Target, a DUF4406 domain-containing protein from Collinsella sp. AF31-11: MKKAMISQPMAGKTDEEIVEDRERAVAALTAMGYEVVNTYFSDKWYSDEAMKGRGVVQVPLCYLAKSLENMSLCHAAYFVKGWEDARGCRIEHEAAEAYGLEVIHE

Starting antibody Fv: VH: EVQLVESGGGLVQPGGSLRLSCAASGFTSNFLSIHWVRQAPGKGLEWVAYILSKFGWIYYADSVKGRFTISADTSKNTAYLQMNSLRAEDTAVYYCARTFDSDKSDGAALAYWGQGTLVTVSS VL: DIQMTQSPSSLSASVGDRVTITCRASQSIGDYLAWYQQKPGKAPKLLIYSASSLQSGVPSRFSGSRSGTDFTLTISSLQPEDFATYYCQQYYDYPFVTFGQGTKVEIK

This is the structural model for those sequences.
């Protein structure tokens, strides 16, 4: 089964909008036959303790690195509407294009 | 009517523990998301922690990492802040807060706040 | 980390005065900035979001503006109920948020 990740903007969104956007993206990817990659909970390398232990200074950048590592597991990246306004989403989009992932726009 | 109500504050000795509760009501969502923000006497606001229960997203400020644990019981519509290894500098009013409802595109500003609960850490 | 530097720390003003409070971000944060009012013994109240959008129920004498990384809260004609402490807050890195240190507006 092909794997996909979700790139969604968070700034300027309510928590309800963040949940709705993600659920809509999951439903769309599932209908296309993708398995959605979600490693947020199980990755001890990106825990607060692990980040502090290896001297991480730029925590938001470290979260982006985790997102890019998750992208390396995927055949596709799904970009939620509004991604153009989010720095992290723009970087993920450039990486997906440059490394030849299938780019899906909502 | 949207409401957030904190409870569980009190007097505790340094090195002690205390658990705060944030009861949420009037929201239509089937998940709980809460920020904890504290304010030391005569000082400014300091962000402490965040949970989004639907995805288990949990984040802490550096000042409380390893000592505080945020959790949620969605069946009770209540978030918790377990505070361990308390220090004098943790003395503050603790607020819970959250963003607007899902049908408002007003951004991630904290629109709803509880009344606060006082935690005093002293000998 | 994004730091928010708020100025002045306090100011004294009379009813009817025009009051200006500034907040500077340590990096570009777009328009992802909010302003809060807090009165003694009360929770903060959201005044402005998205740098310049007025929250429902907030008097039109409050306004917000942005120039680059500099953000301004203006009270066009100070009223007795406006004596309070004001905080800016960035949410560009949401869910990580950062508050400025506050500006106390006192009666002259």
């Amino acid at each position: 089964m092909k794997k996909a990740m979700i790139s969604q903007p968070m700034a300027g969104k309510t928590d309800e909008e963040i949940v709705e956007d993600r659920e809509r993206a999951v439903a769309a990817l599932t209908a296309m036959g993708y398995e959605v990659v979600n490693t947020y909970f199980s990755d001890k390398w990106y825990s607060d303790e692990a980040m502090k232990g290896r001297g991480v200074v730029q925590v938001p950048l470290c979260y982006l690195a985790k997102s890019l590592e998750n992208m390396s597991l995927c055949h596709a990246a799904y970009f939620v509407k509004g991604w153009e306004d989010a720095r992290g989403c723009r970087i993920e989009h450039e990486a997906a294009e440059a490394y030849g992932l299938e780019v899906i726009h909502e | 009517e949207v409401q957030l109500v904190e409870s569980g504050g009190g007097l505790v000795q340094p090195g002690g523990s205390l658990r705060l509760s944030c009861a949420a009501s009037g929201f239509t969502s089937n998940f709980l998301s809460i920020h904890w923000v504290r304010q030391a006497p005569g000082k400014g606001l300091e962000w402490v922690a965040y949970i989004l229960s639907k995805f288990g997203w949990i984040y802490y400020a550096d000042s409380v990492k390893g000592r505080f644990t945020i959790s949620a019981d969605t069946s009770k519509n209540t978030a918790y802040l377990q505070m361990n290894s308390l220090r004098a500098e943790d003395t503050a009013v603790y607020y819970c807060a959250r963003t607007f409802d899902s049908d408002k595109s007003d951004g991630a500003a904290l629109a709803y706040w509880g009344q606060g609960t006082l935690v005093t850490v002293s000998s | 980390d994004i730091q928010m530097t708020q100025s002045p720390s306090s100011l004294s003003a009379s009813v009817g005065d025009r009051v200006t409070i500034t907040c500077r971000a340590s990096q570009s944060i777009g328009d992802y900035l909010a302003w809060y009012q807090q009165k003694p013994g009360k929770a903060p109240k959201l005044l402005i979001y998205s740098a310049s959008s007025l929250q429902s129920g907030v008097p039109s004498r409050f306004s917000g503006s942005r120039s680059g990384t500099d953000f301004t809260l203006t009270i066009s004609s100070l009223q007795p109920e406006d004596f309070a402490t004001y905080y800016c807050q960035q949410y560009y890195d949401y869910p990580f948020v950062t508050f400025g240190q506050g500006t106390k507006v006192e009666i002259k």

The site centres on the target's M10–T14 loop and the acidic helix that follows, D15–E23, with Y63 and R87 among the outlying contacts. Antibody residues carry H: (heavy) or L: (light) and are numbered sequentially along each chain; target residues have no prefix. All structures and effects on binding are computational predictions, not measurements.

What does H:S102G do in CDR-H3?

Prediction: It is expected to enhance affinity and becomes the running best. Serine rested against E16, whereas glycine's backbone hydrogen bonds to T14 and E16. H:A108 gains a backbone bond with A11 as H:G107 loses one with G12, suggesting that glycine lets the loop reseat.

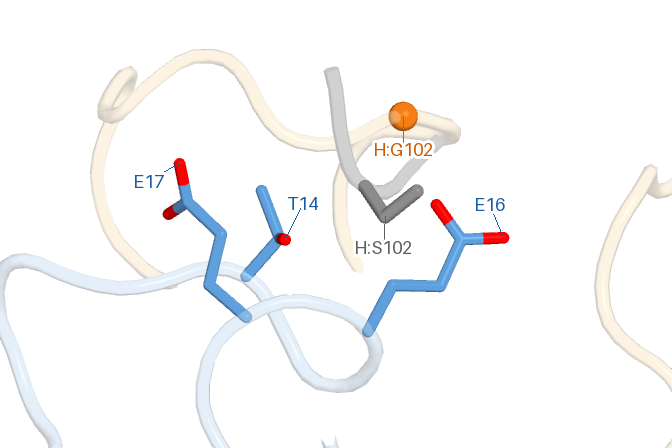
H:S102G beside T14, E16 and E17, with the old side chain gray, the new residue orange and the target blue. Throughout, dashed lines are the polar contacts of just the one model drawn; the description keeps to bonds found in a majority of the models.

How do H:S33D and H:D101S fare together?

Prediction: The pair is expected to reduce affinity sharply, leaving no reliable binding pose. H:S33 in CDR-H1 hydrogen bonded to D15, which an aspartate would probably repel. That may outweigh removing the like charge of H:D101, in CDR-H3, beside E16.

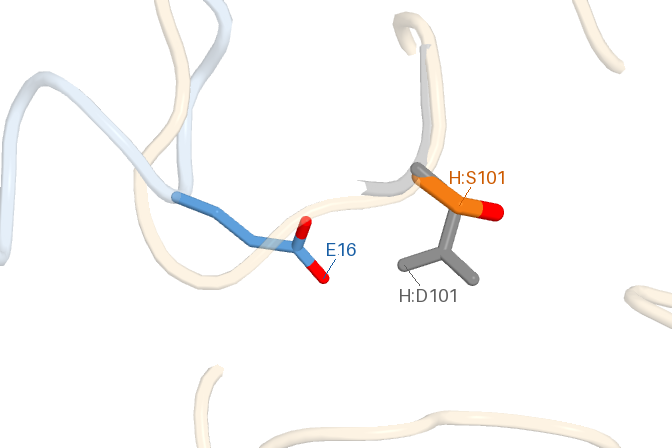
H:D101S near E16, overlaid on the earlier pose.

What about H:F31A, H:D103N and L:Y94F?

Prediction: A large reduction in affinity is expected, and the model cannot place the antibody with confidence. Alanine lacks the ring H:F31 laid against D15, E16 and V19, while phenylalanine lacks the hydroxyl that L:Y94, in CDR-L3, offered D15. Either loss could matter; H:D103 only grazed the helix.

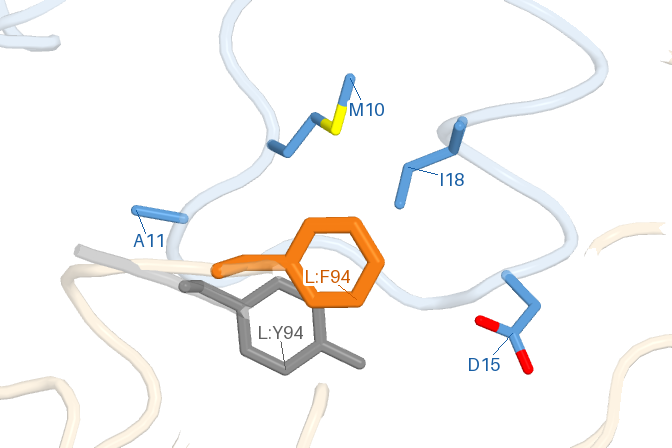
L:Y94F with M10, A11, D15 and I18.

What follows from H:F55E, H:A108F and L:Q27Y?

Prediction: This mutant is expected to reduce affinity greatly, and its pose is uncertain. Glutamate replaces a CDR-H2 ring that covered V19 and R22, and phenylalanine may crowd the spot where H:A108 met A11. L:Q27 in CDR-L1 only brushed R87.

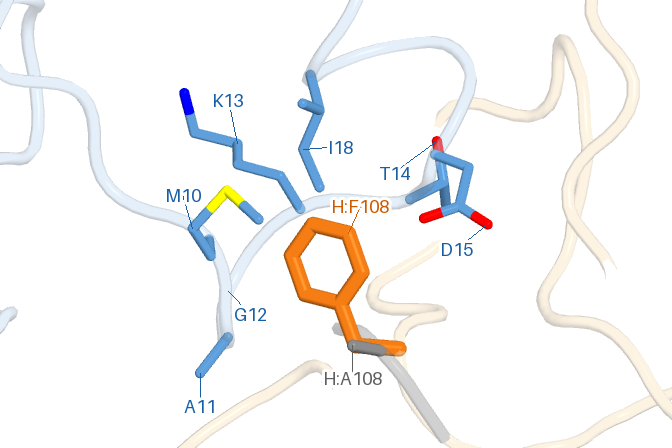
H:A108F beside M10–D15 and I18, overlaid on the earlier pose.

What happens with H:I58T and L:Y92M?

Prediction: Together they are expected to enhance affinity, and both join the running best. Methionine in CDR-L3 lies against R87 as tyrosine did. H:58 in CDR-H2 gives up a marginal touch on Y63, while neighbouring H:Y59 gains contact with Y40. Neither mutation can be credited alone.

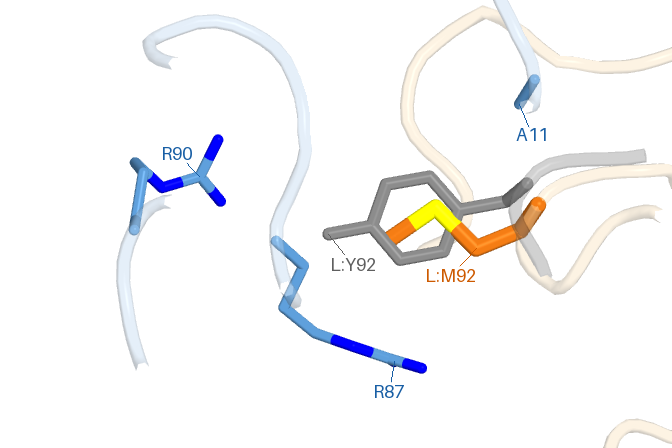
L:Y92M with A11, R87 and R90.

And H:W57R with L:M92Y?

Prediction: Affinity is expected to fall steeply, with no dependable pose. L:M92Y restores a tyrosine that earlier designs accommodated, so suspicion falls on H:W57R. This CDR-H2 tryptophan covered M10, I18, R22 and Y40, a largely hydrophobic patch where arginine would also face a like charge.

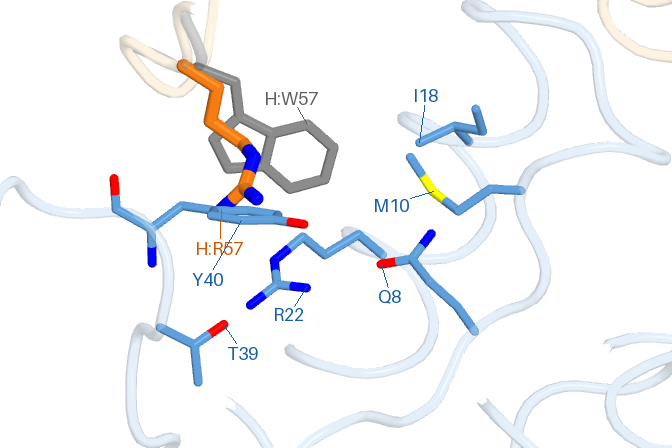
H:W57R among Q8, M10, I18, R22, T39 and Y40, overlaid on the earlier pose.

How does CDR-H3 respond to H:T99Y and H:F100T?

Prediction: They are expected to reduce affinity substantially. H:T99 touched T14 and hydrogen bonded to the D15 backbone; tyrosine merely skims them. H:100 stays marginal. The bonds from H:S105 to E17 and H:A108 to A11 that use their backbones also go, suggesting that the larger ring displaces the loop.

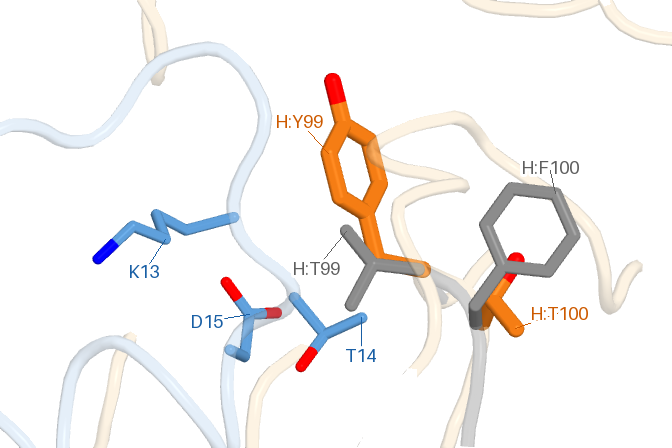
H:T99Y and H:F100T near K13, T14 and D15.

What comes of H:F31L, H:A108L and L:Y94R?

Prediction: The combination is expected to reduce affinity severely and yields no trustworthy pose. It removes the H:F31 ring from the helix, adds bulk beside A11, and puts a charge where L:Y94 met hydrophobic M10 and I18. Their separate costs are unknown.

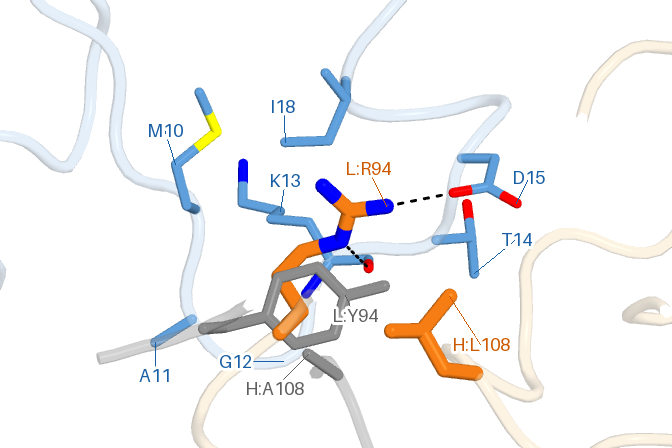
L:Y94R and H:A108L with M10–D15 and I18.

What does H:G107D do alone?

Prediction: It is expected to reduce affinity. Like glycine, aspartate makes only glancing contact with A11–T14, but it also approaches E17, and the H:S105 backbone bond to E17 disappears. Charge repulsion or lost CDR-H3 flexibility could be responsible.

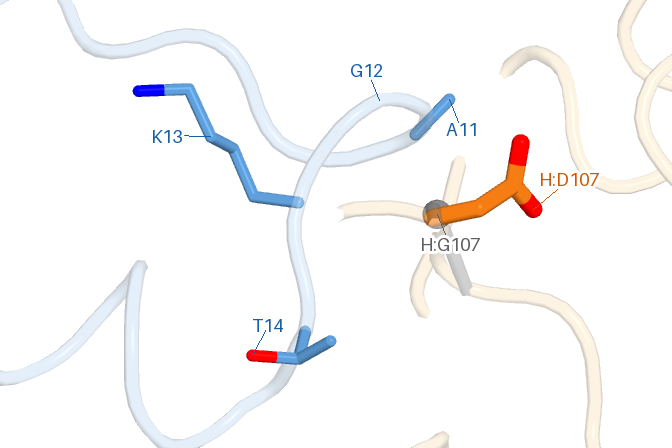
H:G107D beside A11, G12, K13 and T14.

What is the effect of H:S33K?

Prediction: A steep reduction in affinity is expected, with the pose unresolved. Lysine complements the charge of D15 but is much longer than the serine that bonded to it. Taken with the H:S33D mutant, this suggests a tight position suited to a small, neutral hydrogen-bond donor.

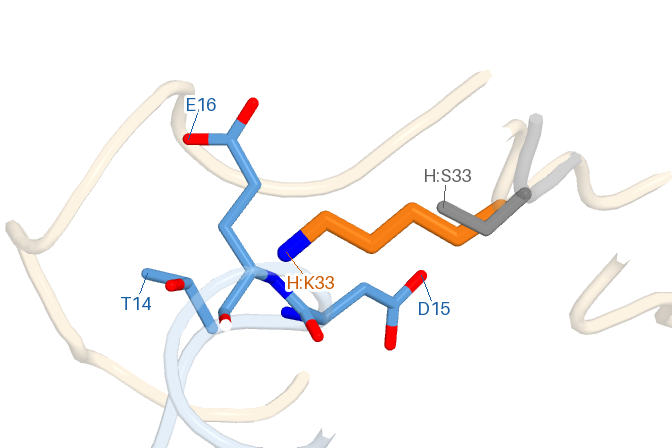
H:S33K near T14, D15 and E16, overlaid on the earlier pose.

How about H:S105R, L:Y32L and L:D93R?

Prediction: These are expected to reduce affinity heavily, and no convincing pose emerges. H:S105 in CDR-H3 hydrogen bonded to E17, and L:Y32 in CDR-L1 touched A11 and bonded to the D85 backbone, which leucine's side chain cannot do. L:D93R, in CDR-L3, replaces a salt-bridge partner of R87 with a probably repulsive charge.

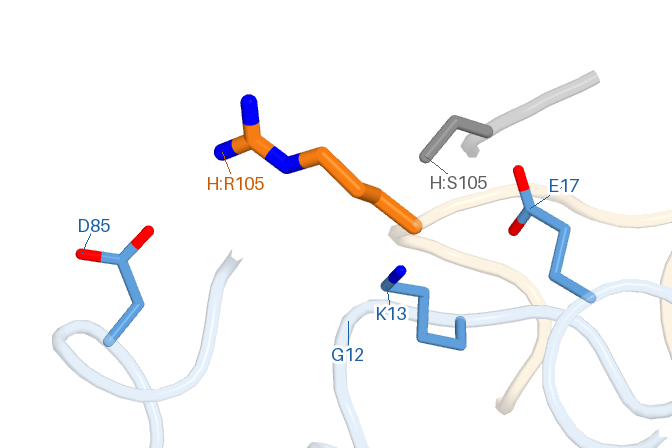
H:S105R with G12, K13, E17 and D85, overlaid on the earlier pose.

What results from H:L52M and L:F96Y?

Prediction: The mutant is expected to reduce affinity. Methionine in CDR-H2 keeps V19 and adds D15, while tyrosine in CDR-L3 keeps V59, P60 and Y63 and adds a hydrogen bond to Y63. H:Y59 loses Y40, but the contacts offer no clear explanation.

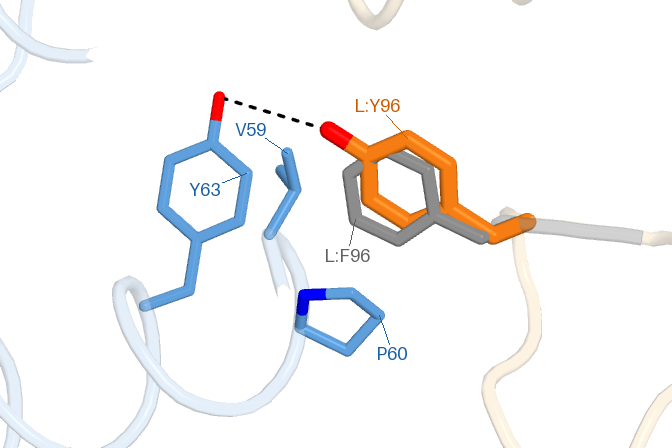
L:F96Y against V59, P60 and Y63.

Where do H:S29A, H:S33K and H:A108I lead?

Prediction: They are expected to reduce affinity drastically, with no well-defined pose. H:S33K had a similar effect alone and may suffice here. That obscures the effects of branching H:108 beside A11 and trimming H:S29, which sat in CDR-H1 just within reach of E16.

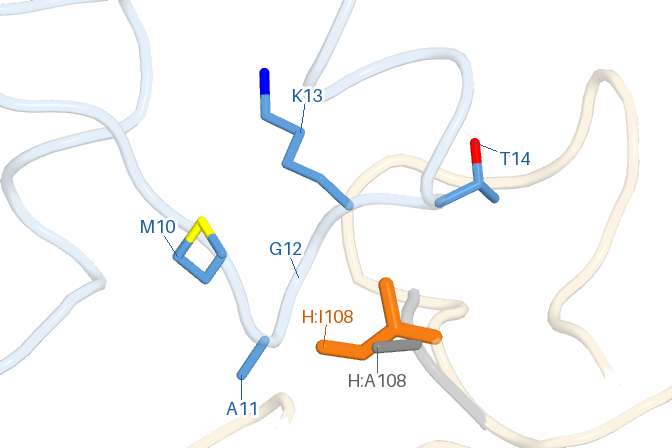
H:A108I beside M10–T14, overlaid on the earlier pose.

What do H:G56L, H:D101T and H:D106K bring?

Prediction: The set is expected to enhance affinity and is carried into the running best. At H:101, a like charge beside E16 gives way to a threonine that hydrogen bonds to it. H:L56 in CDR-H2 lightly touches Y40. H:K106 makes no lasting contact, though it leaves CDR-H3 less negative near an acidic helix. Relieved repulsion is plausible, but no mutation is isolated.

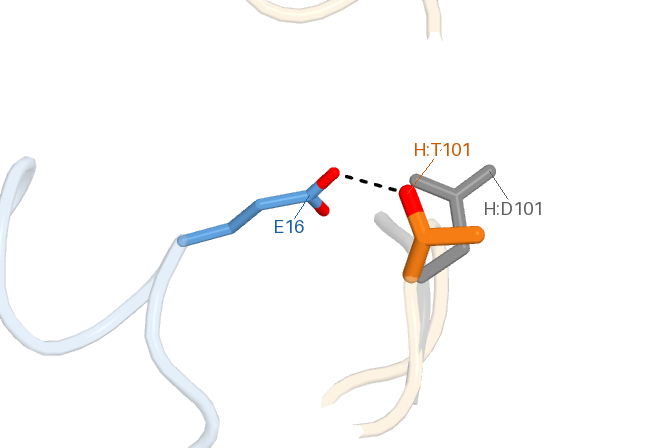
H:D101T beside E16.

What changes with H:A108G?

Prediction: Expect it to reduce affinity. Alanine's side-chain contact and backbone bond with A11 vanish, along with bonds from H:T99 to D15 and from H:T101 and H:G102 to E16. H:G107 regains its bond with G12. The methyl group may help hold CDR-H3 in register.

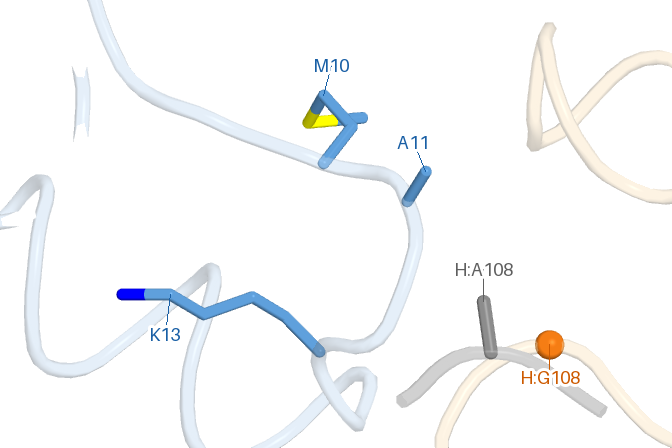
H:A108G with M10, A11 and K13.

How do H:T99Y, H:T101S and L:F96I perform?

Prediction: A major reduction in affinity is expected, without a credible pose. Tyrosine again replaces the compact threonine bonded to the D15 backbone, and isoleucine removes the ring against V59, P60 and Y63. Serine could in principle still bond to E16, making it a less likely cause.

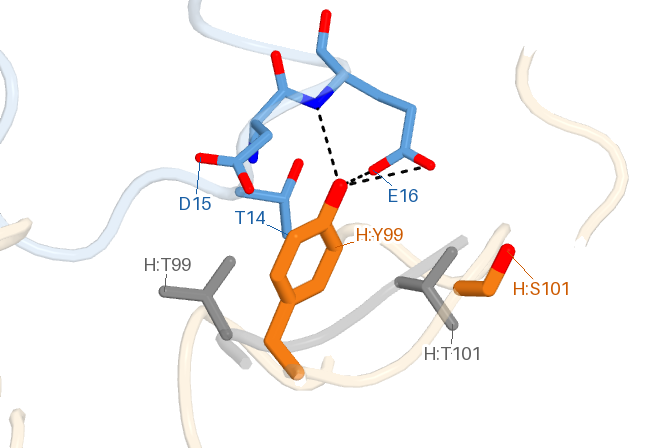
H:T99Y and H:T101S near T14, D15 and E16, overlaid on the earlier pose.

What does L:Y94L do by itself?

Prediction: It is expected to reduce affinity greatly. Tyrosine contacted M10, A11 and I18 and hydrogen bonded to D15; leucine reaches only G12, and CDR-H3 loses bonds to D15, E16 and E17. As with the phenylalanine and arginine mutants, this suggests that ring and hydroxyl work together.

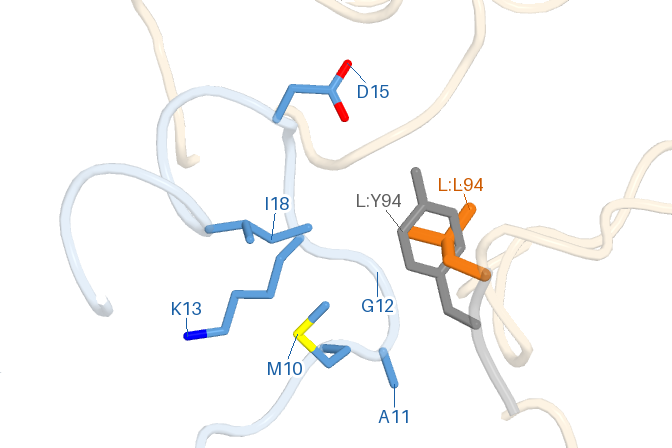
L:Y94L with M10–K13, D15 and I18.

And L:F96Y on its own?

Prediction: This mutation is expected to reduce affinity. It retains V59, P60 and Y63 and again adds a hydrogen bond to Y63, so the contacts do not explain the drop. Burying a hydroxyl may cost more than the bond returns.

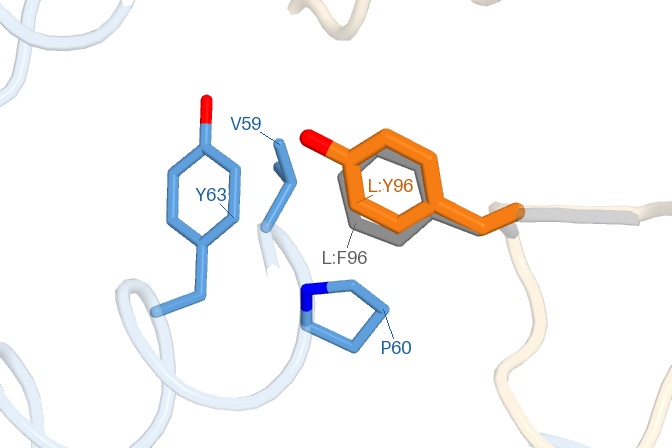
L:F96Y beside V59, P60 and Y63.

The overall best carries H:G56L, H:I58T, H:D101T, H:S102G, H:D106K and L:Y92M. It is expected to enhance affinity greatly over the start, though its modelled interface is only moderately confident.

Final design: VH: EVQLVESGGGLVQPGGSLRLSCAASGFTSNFLSIHWVRQAPGKGLEWVAYILSKFLWTYYADSVKGRFTISADTSKNTAYLQMNSLRAEDTAVYYCARTFTGDKSKGAALAYWGQGTLVTVSS VL: DIQMTQSPSSLSASVGDRVTITCRASQSIGDYLAWYQQKPGKAPKLLIYSASSLQSGVPSRFSGSRSGTDFTLTISSLQPEDFATYYCQQYMDYPFVTFGQGTKVEIK

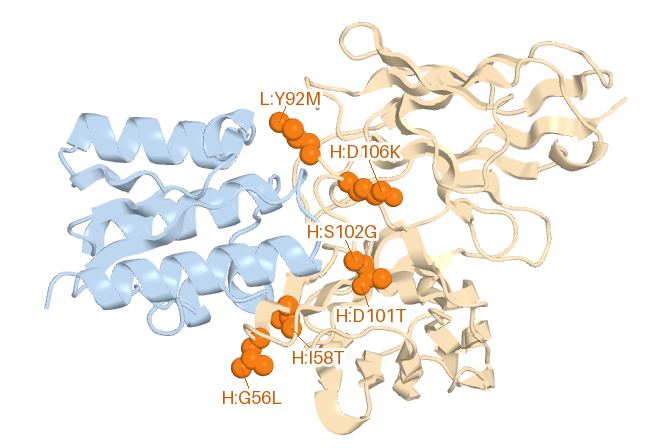
The final complex, target pale blue and antibody pale orange, with side chains that differ from the start as orange spheres.

What does this target want from a binder?

The predictions favor neutral hydrogen-bond donors around D15: small H:S33 and H:T99, and aromatic H:Y50 and L:Y94. They favor keeping the rings of H:F31, H:F55 and H:W57 over the surface formed by M10, I18, V19 and R22, and phenylalanine at L:96 against V59, P60 and Y63. The modelled salt bridges pair H:R98 with E16, H:K54 with E23 and L:D93 with R87. In CDR-H3, the preference is for glycine at H:102 and H:107, alanine at H:108 and probably threonine at H:101. The changes to avoid are added negative charge near the acidic helix, loss of the central aromatic rings, and bulk at H:33, H:99 or, less certainly, H:108.